# Nanobody design against a DUF6262 family protein from Priestia endophytica

Target sequence: MTKYNRREQLQAVHRARRADTKQKIEAAIQQLIQSSQSINFNSVSKEAGISKATLYNTPQLRKQVETLRQQ

Starting nanobody, numbered sequentially like the target: QVQLQESGGGLVQAGGSLRLSCAASGTISSAIASGWYRQAPGKERELVASIFDSGRTFYADSVKGRFTISRDNAKNTVYLQMNSLKPEDTAVYYCAVLLFDESSSDNLERYWGQGTQVTVSS

In silico complex, binder last:
Amino acid sequence: MTKYNRREQLQAVHRARRADTKQKIEAAIQQLIQSSQSINFNSVSKEAGISKATLYNTPQLRKQVETLRQQ
Amino acid sequence: QVQLQESGGGLVQAGGSLRLSCAASGTISSAIASGWYRQAPGKERELVASIFDSGRTFYADSVKGRFTISRDNAKNTVYLQMNSLKPEDTAVYYCAVLLFDESSSDNLERYWGQGTQVTVSS
């Protein structure tokens, strides 16, 4: 019983951290669009305050890569 | 390779409505961001509305309350519902998507459609 509840709590923490990172990435992209700046890993990571490695490992990009490889 | 095709443009009287569609080759649900831009003659292209994978939307101040961006993943299509149209909305409207592109040195690329003309008569 304790193991099941602990697992659910750890999953919730991981979901919250991924959601926060996703929001930072999206806000950064929107800011770059509004200011007519280039949109690439360097500008997005700088604007979002995250590393390029963190950006590369986001679920959004993983989903896109998987979709392209299946075409 | 993603290809985007806009449709739904045309001539409409002021106060009227149009719905623009952007059909994508491949799965648009994987796009990091999708958006509509417009360019009037002699002006720079400007953002009209954007929608993110999360569903978060953004609108230019000039269209807030009148335009609505939406996405239908089953139809692989992004829409722009334009209500209460004004002559100032006259422009070529472009769909764009932001995708991961492994061939780019910076791994992100914004792809554009060919545009659809919207003309609002007074």

All structures and binding outcomes here are computed, and none has been checked by experiment.

## Phe58Tyr/Phe100Val/Ser105Leu

Problem: Is this variant predicted to outperform the starting design?

Solution: Yes, and it becomes the baseline. In CDR3, Leu105 reaches target Leu68 and Arg69, where serine had no steady contact. Val100 trades target Phe41 and Leu61 for Leu68 and a backbone hydrogen bond to Gln64. In CDR2, Tyr58 keeps target Gln30 but loses Gln34. Hydrophobic packing around Leu68 may help, though no change is isolated.

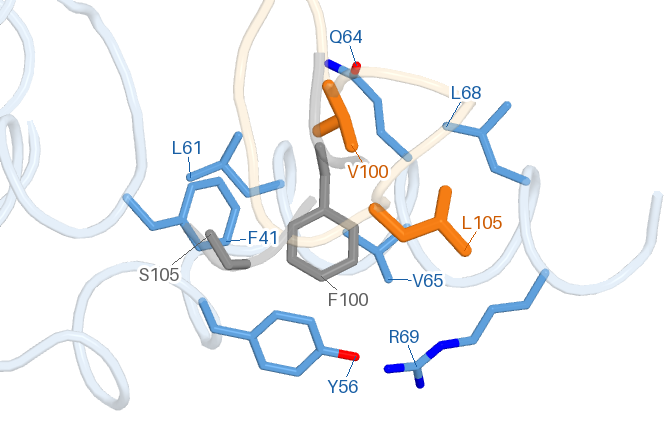
Phe100Val/Ser105Leu near target Gln64, Val65, Leu68 and Arg69, with old side chains gray, new ones orange and target residues blue. Throughout, dashed lines are the polar contacts of just the one model drawn; a bond that most other predictions lack is treated as absent in the text.

## Ile32His/Phe52Arg/Leu99Lys

Problem: Do these changes strengthen the modelled grip?

Solution: No, it weakens greatly, and no reliable pose emerges. In the baseline, CDR1's Ile32 rests on target Leu61, Phe52 covers Glu26, Ile29 and Gln30, and Leu99 grazes Gln64. Polar replacements probably suit the hydrophobic contacts poorly.

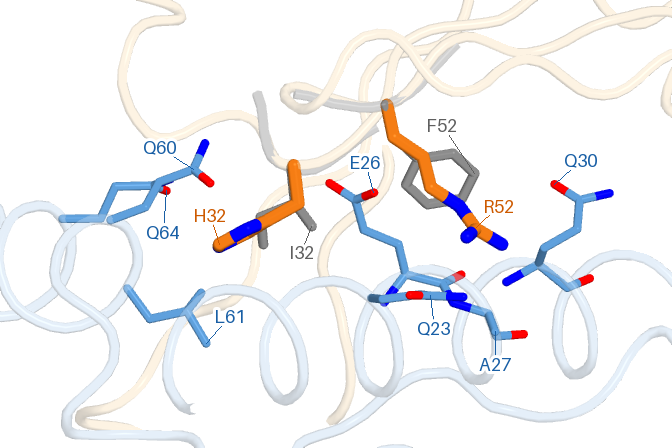
Phe52Arg/Ile32His overlaid on the baseline pose, near target Glu26, Gln30 and Leu61.

## Tyr58Asn/Leu105Gly/Arg110Leu

Problem: Briefly, what is the predicted effect on binding?

Solution: It is severely impaired, with no dependable pose. The variant removes the ring against target Gln30 and the leucine against Leu68 and Arg69, either of which could matter. Binder Arg110 only brushes target Ile33 and Ile39.

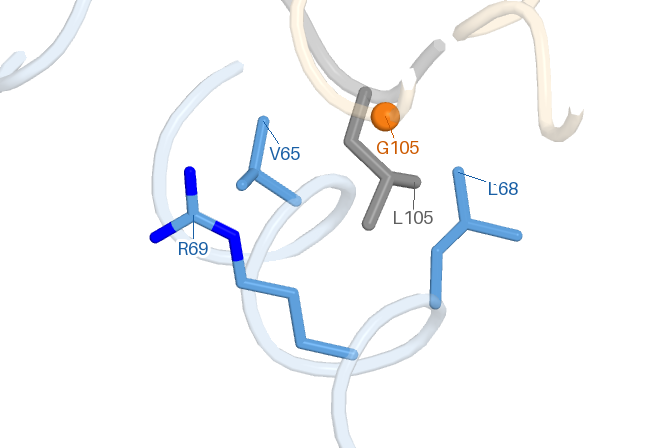
Leu105Gly near target Val65, Leu68 and Arg69.

## Ala31Lys/Ser50Lys

Problem: Keep, cut or indifferent?

Solution: Cut; predicted binding falls sharply and the pose is uncertain. Baseline Ala31 hydrogen-bonds through its backbone to target Gln60, and Ser50 bonds to Gln30. Long, charged lysines may not fit these sites.

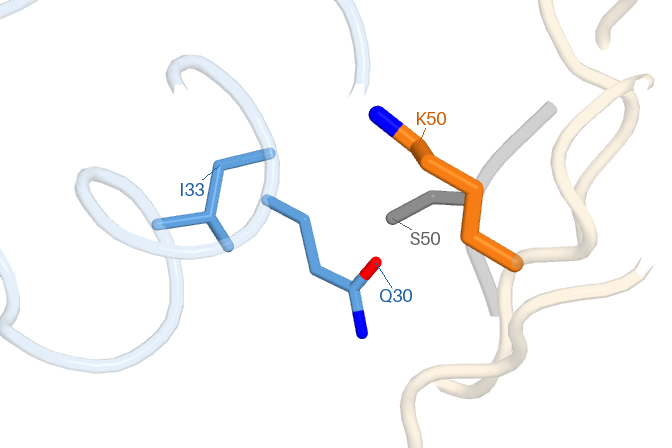
Ser50Lys near target Gln30 and Ile33.

## Ser50Phe/Leu99Asn

Problem: Does this variant beat the baseline in predicted binding?

Solution: No, it falls far short and has no convincing pose. Phenylalanine cannot reproduce Ser50's hydrogen bond to target Gln30 and, like lysine, may crowd it. Losing Leu99, which skims target Gln64, could also contribute.

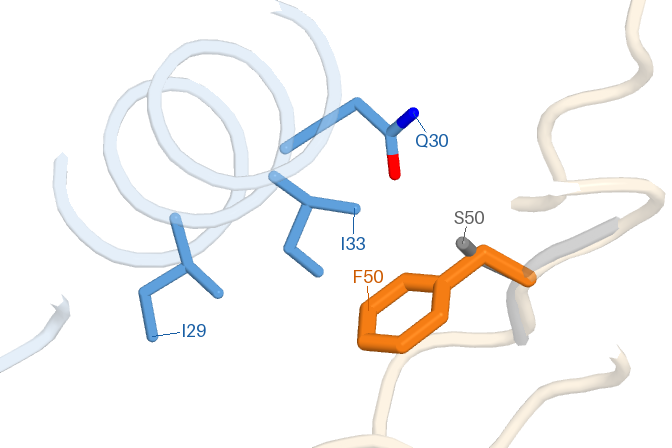
Ser50Phe overlaid on the baseline pose, near target Ile29, Gln30 and Ile33.

## Ile32Val/Arg110Val

Problem: Is the nanobody expected to hold on more tightly?

Solution: No, much more weakly, without a trustworthy pose. Valine shortens the side chain that meets target Leu61, while Arg110 has only glancing contacts with Ile33 and Ile39. These contacts do not readily explain so large a loss.

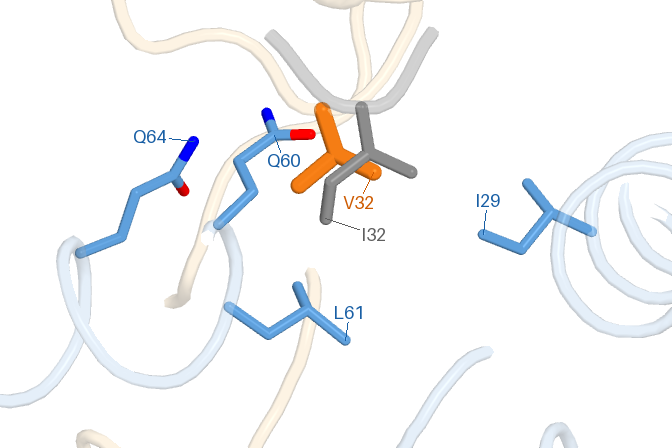
Ile32Val near target Ile29, Gln60 and Leu61.

## Asp53Ser/Glu109Lys

Problem: In short, what happens to computed binding?

Solution: It improves, making this the baseline. CDR2's Asp53 forms a salt bridge with target Lys22; Ser53 instead hydrogen-bonds to Lys22, Glu26 and Gln60. A neutral hydroxyl plausibly sits better between opposite charges. Binder Leu105 also gains target Val65. Position 109 has no steady contact either way, but may still contribute.

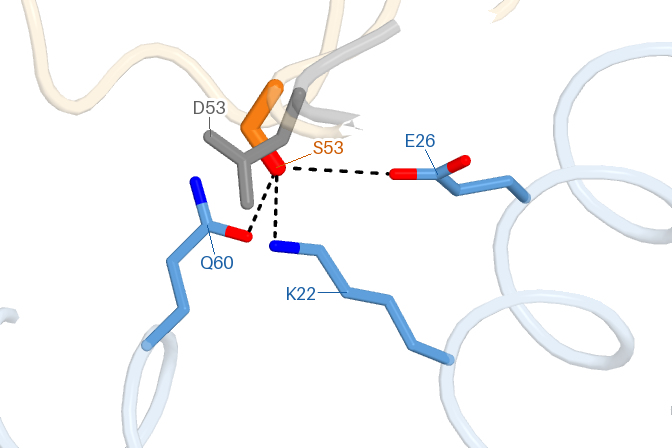
Asp53Ser among target Lys22, Glu26 and Gln60.

## Phe52Ile

Problem: Should this change stay or go?

Solution: It goes; modelled binding is far worse. Isoleucine retains target Glu26 but loses Ile29 and Gln30, and binder Tyr37 loses target Ile33. This single change suggests that the broad ring spans the helix in a way a smaller hydrophobic group cannot.

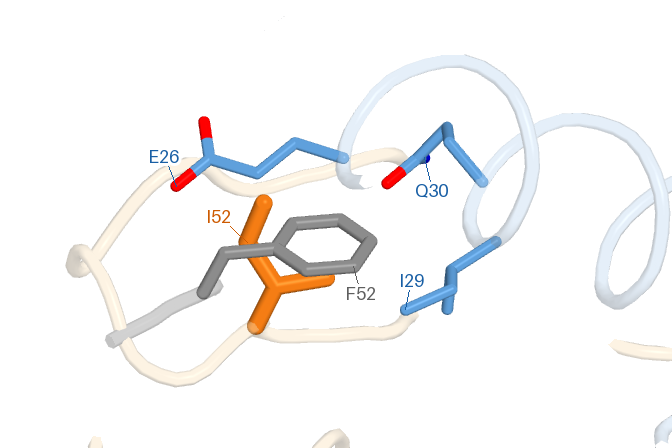
Phe52Ile near target Glu26, Ile29 and Gln30.

## Ser54Asn/Arg56Gln

Problem: Does the prediction put this variant ahead of the baseline?

Solution: No, far behind. Gln56 loses arginine's salt bridge with target Glu26 and its packing on Gln23. Asn54 keeps one hydrogen bond to Glu26 but drops the backbone one, and binder Ser53 releases target Lys22 and Glu26. The eroded polar network is a likely cause.

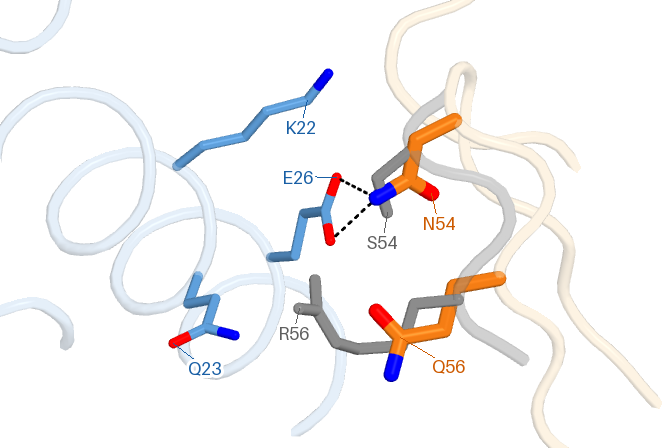
Ser54Asn/Arg56Gln near target Lys22, Gln23 and Glu26.

## Ser53Asn/Asp106Glu

Problem: Does this pair strengthen predicted binding?

Solution: No, it stays roughly level, and the baseline stands. Asn53 bonds to target Lys22 but only packs on Gln60 and loses Glu26. Glu106 gains a backbone hydrogen bond with target Phe41, which aspartate scarcely touches. Gains and losses may cancel.

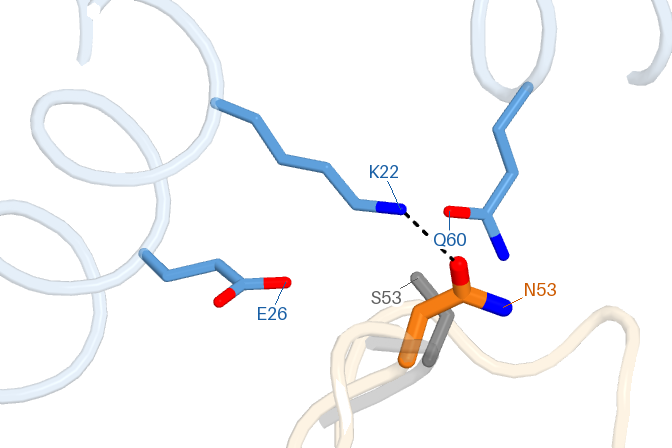
Ser53Asn near target Lys22, Glu26 and Gln60.

## Tyr58Leu/Asn107Met

Problem: What is the expected effect on binding?

Solution: A large drop. Leu58 still meets target Gln30, and Met107 turns marginal contacts into packing on target Phe41 and Tyr56. However, binder Ser50 and Ser53 lose their bonds to target Gln30 and Lys22. The extra packing may not compensate for a disturbed CDR2.

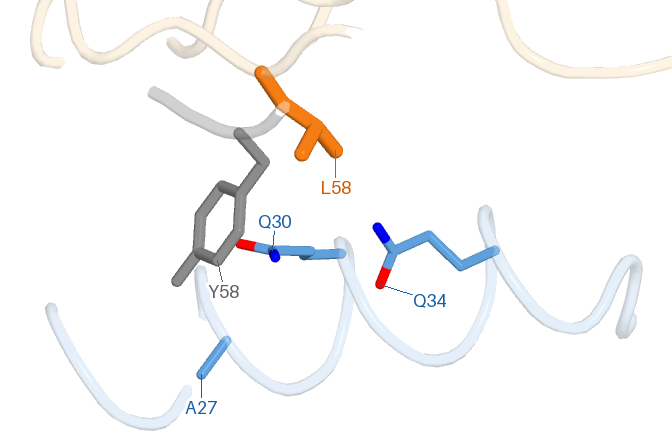
Tyr58Leu near target Ala27, Gln30 and Gln34.

## Leu108Phe

Problem: What is the call: keep, cut or indifferent?

Solution: Keep; predicted binding improves, giving a new baseline. In CDR3, leucine touches target Ile39 and Phe41. Phenylalanine adds Asn40, Val44 and Leu61, plus a backbone hydrogen bond with Ile39. The larger ring appears to fill this mostly hydrophobic pocket better.

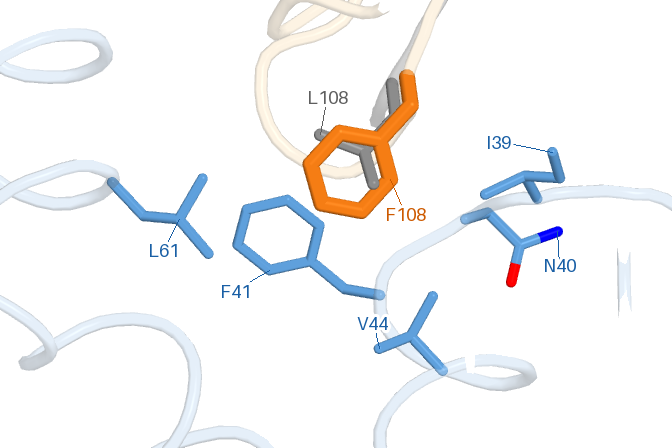
Leu108Phe among target Ile39, Asn40, Phe41, Val44 and Leu61.

## Ser29Gly/Arg56His/Asp106Ala

Problem: Is this variant modelled to outperform the baseline?

Solution: No, it underperforms. His56, shorter and mostly neutral, loses target Gln23 and the salt bridge with Glu26, a plausible cause. Ala106 keeps the backbone bond to target Phe41 but loses packing there. Position 29 only grazes target Gln60 either way.

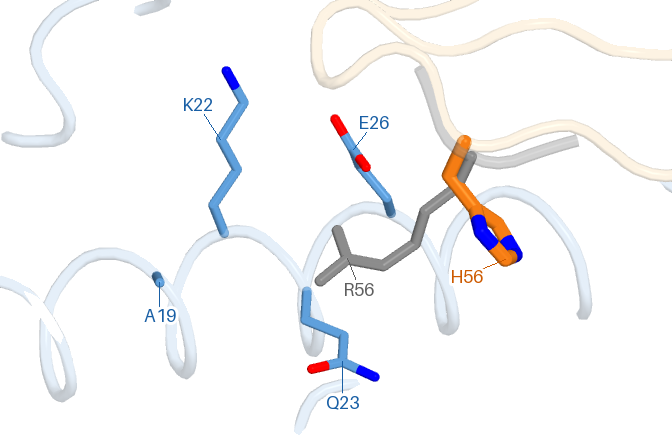
Arg56His near target Lys22, Gln23 and Glu26.

## Ala31Glu/Ser54Phe/Phe108Val

Problem: Do these changes tighten the computed hold?

Solution: No, it becomes far weaker, with no credible pose. The variant puts a charge beside target Gln60, removes Ser54's hydroxyl next to Glu26, and shrinks the side chain filling the Phe41 pocket. Any of these could be responsible.

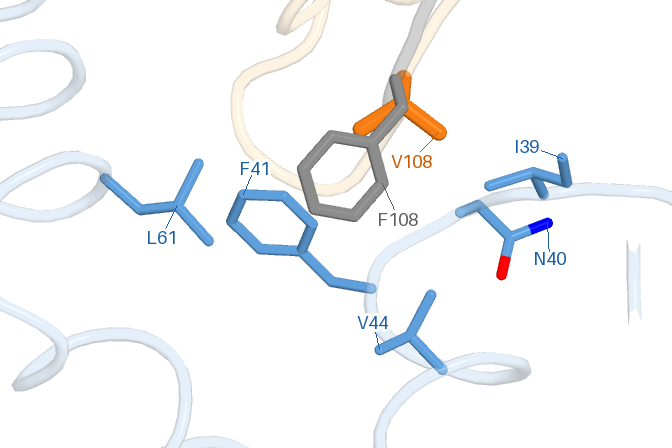
Phe108Val near target Ile39, Phe41, Val44 and Leu61.

## Phe52Leu/Tyr58Leu/Leu99Asp

Problem: Briefly, how does predicted binding respond?

Solution: It suffers badly. Leu52, like isoleucine, keeps target Glu26 but loses Ile29 and Gln30. Leu58 still touches Gln30, yet binder Ser50 again loses its bond there. Asp99 gains a hydrogen bond to target Gln64, apparently too little to offset losing both rings.

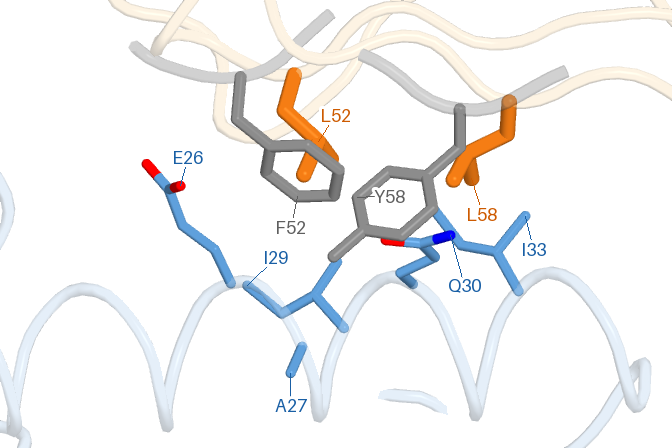
Phe52Leu/Tyr58Leu near target Glu26, Ile29 and Gln30.

## Leu105Pro

Problem: Is this change worth keeping?

Solution: No, cut it; expected binding worsens. Proline retains target Leu68 but gives up Val65 and Arg69. Its compact ring probably lacks leucine's reach and may also constrain the loop.

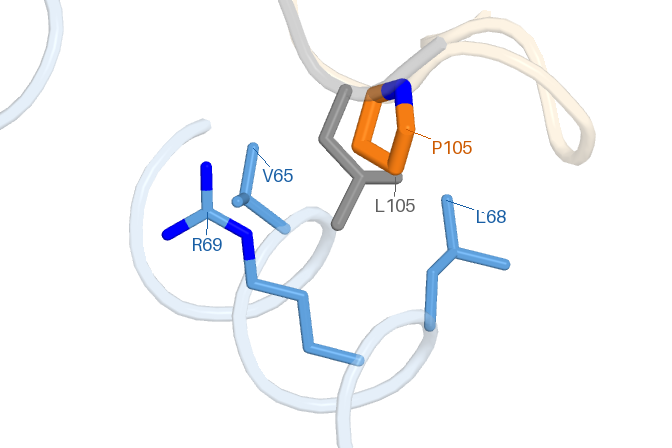
Leu105Pro near target Val65, Leu68 and Arg69.

## Ser53Asp/Leu105Ile

Problem: Does this variant surpass the baseline in predicted binding?

Solution: No, it does worse. Asp53 restores the salt bridge with target Lys22 but forfeits hydrogen bonds to Glu26 and Gln60. Ile105, branched nearer the backbone, keeps target Leu68 and Arg69 but misses Val65. Either loss may matter.

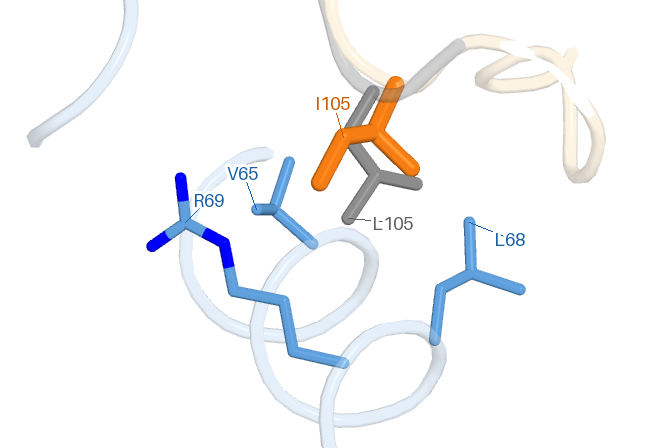
Leu105Ile near target Val65, Leu68 and Arg69.

## Val100Pro/Phe108Leu

Problem: Does this pair strengthen modelled binding?

Solution: No, it weakens it greatly. Pro100, which lacks an amide hydrogen, loses the backbone bond to target Gln64 and trades Leu68 for Leu61. Leu108 gives up target Val44, Leu61 and the backbone bond with Ile39, undoing an earlier gain.

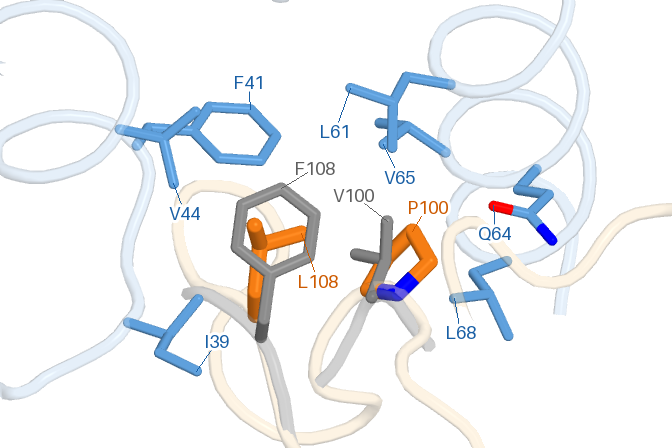
Phe108Leu/Val100Pro near target Ile39, Phe41, Leu61 and Gln64.

## The final design

The best design carries Asp53Ser/Phe58Tyr/Phe100Val/Ser105Leu/Leu108Phe/Glu109Lys. It is predicted to bind far better than the start, with moderate confidence in the modelled interface.

Final sequence: QVQLQESGGGLVQAGGSLRLSCAASGTISSAIASGWYRQAPGKERELVASIFSSGRTYYADSVKGRFTISRDNAKNTVYLQMNSLKPEDTAVYYCAVLLVDESSLDNFKRYWGQGTQVTVSS

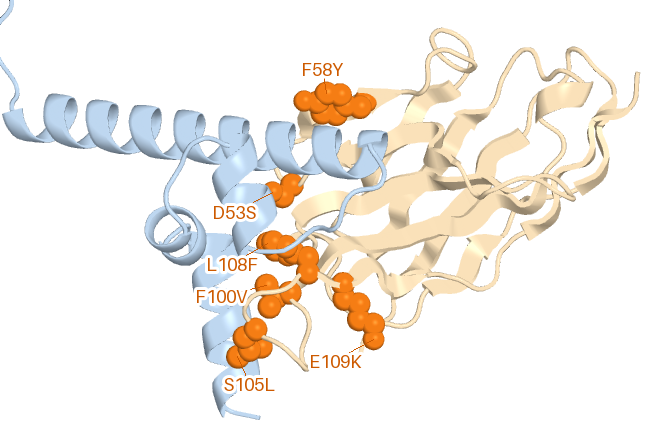
The final complex, with the target pale blue, the binder pale orange and changed side chains as orange spheres.

## What this target wants

The predictions favor aromatic rings at two binder positions, each supported by a single change: Phe52 across target Glu26, Ile29 and Gln30, and Phe108 in the pocket of Ile39, Phe41, Val44 and Leu61. Target Val65, Leu68 and Arg69 suit leucine's reach at binder position 105, beside Val100 and its backbone bond to Gln64.

Around target Lys22 and Glu26, the models prefer small hydroxyls at binder positions 53 and 54 and a long positive side chain at 56. Near target Gln30 they favor Ser50 and a ring at 58, and against Leu61, Ile32. These preferences rest on combined changes and are less certain.

The predictions argue against aliphatic replacements for the binder's rings, bulk at 50, proline at 100 or 105, and losing the salt bridge to target Glu26.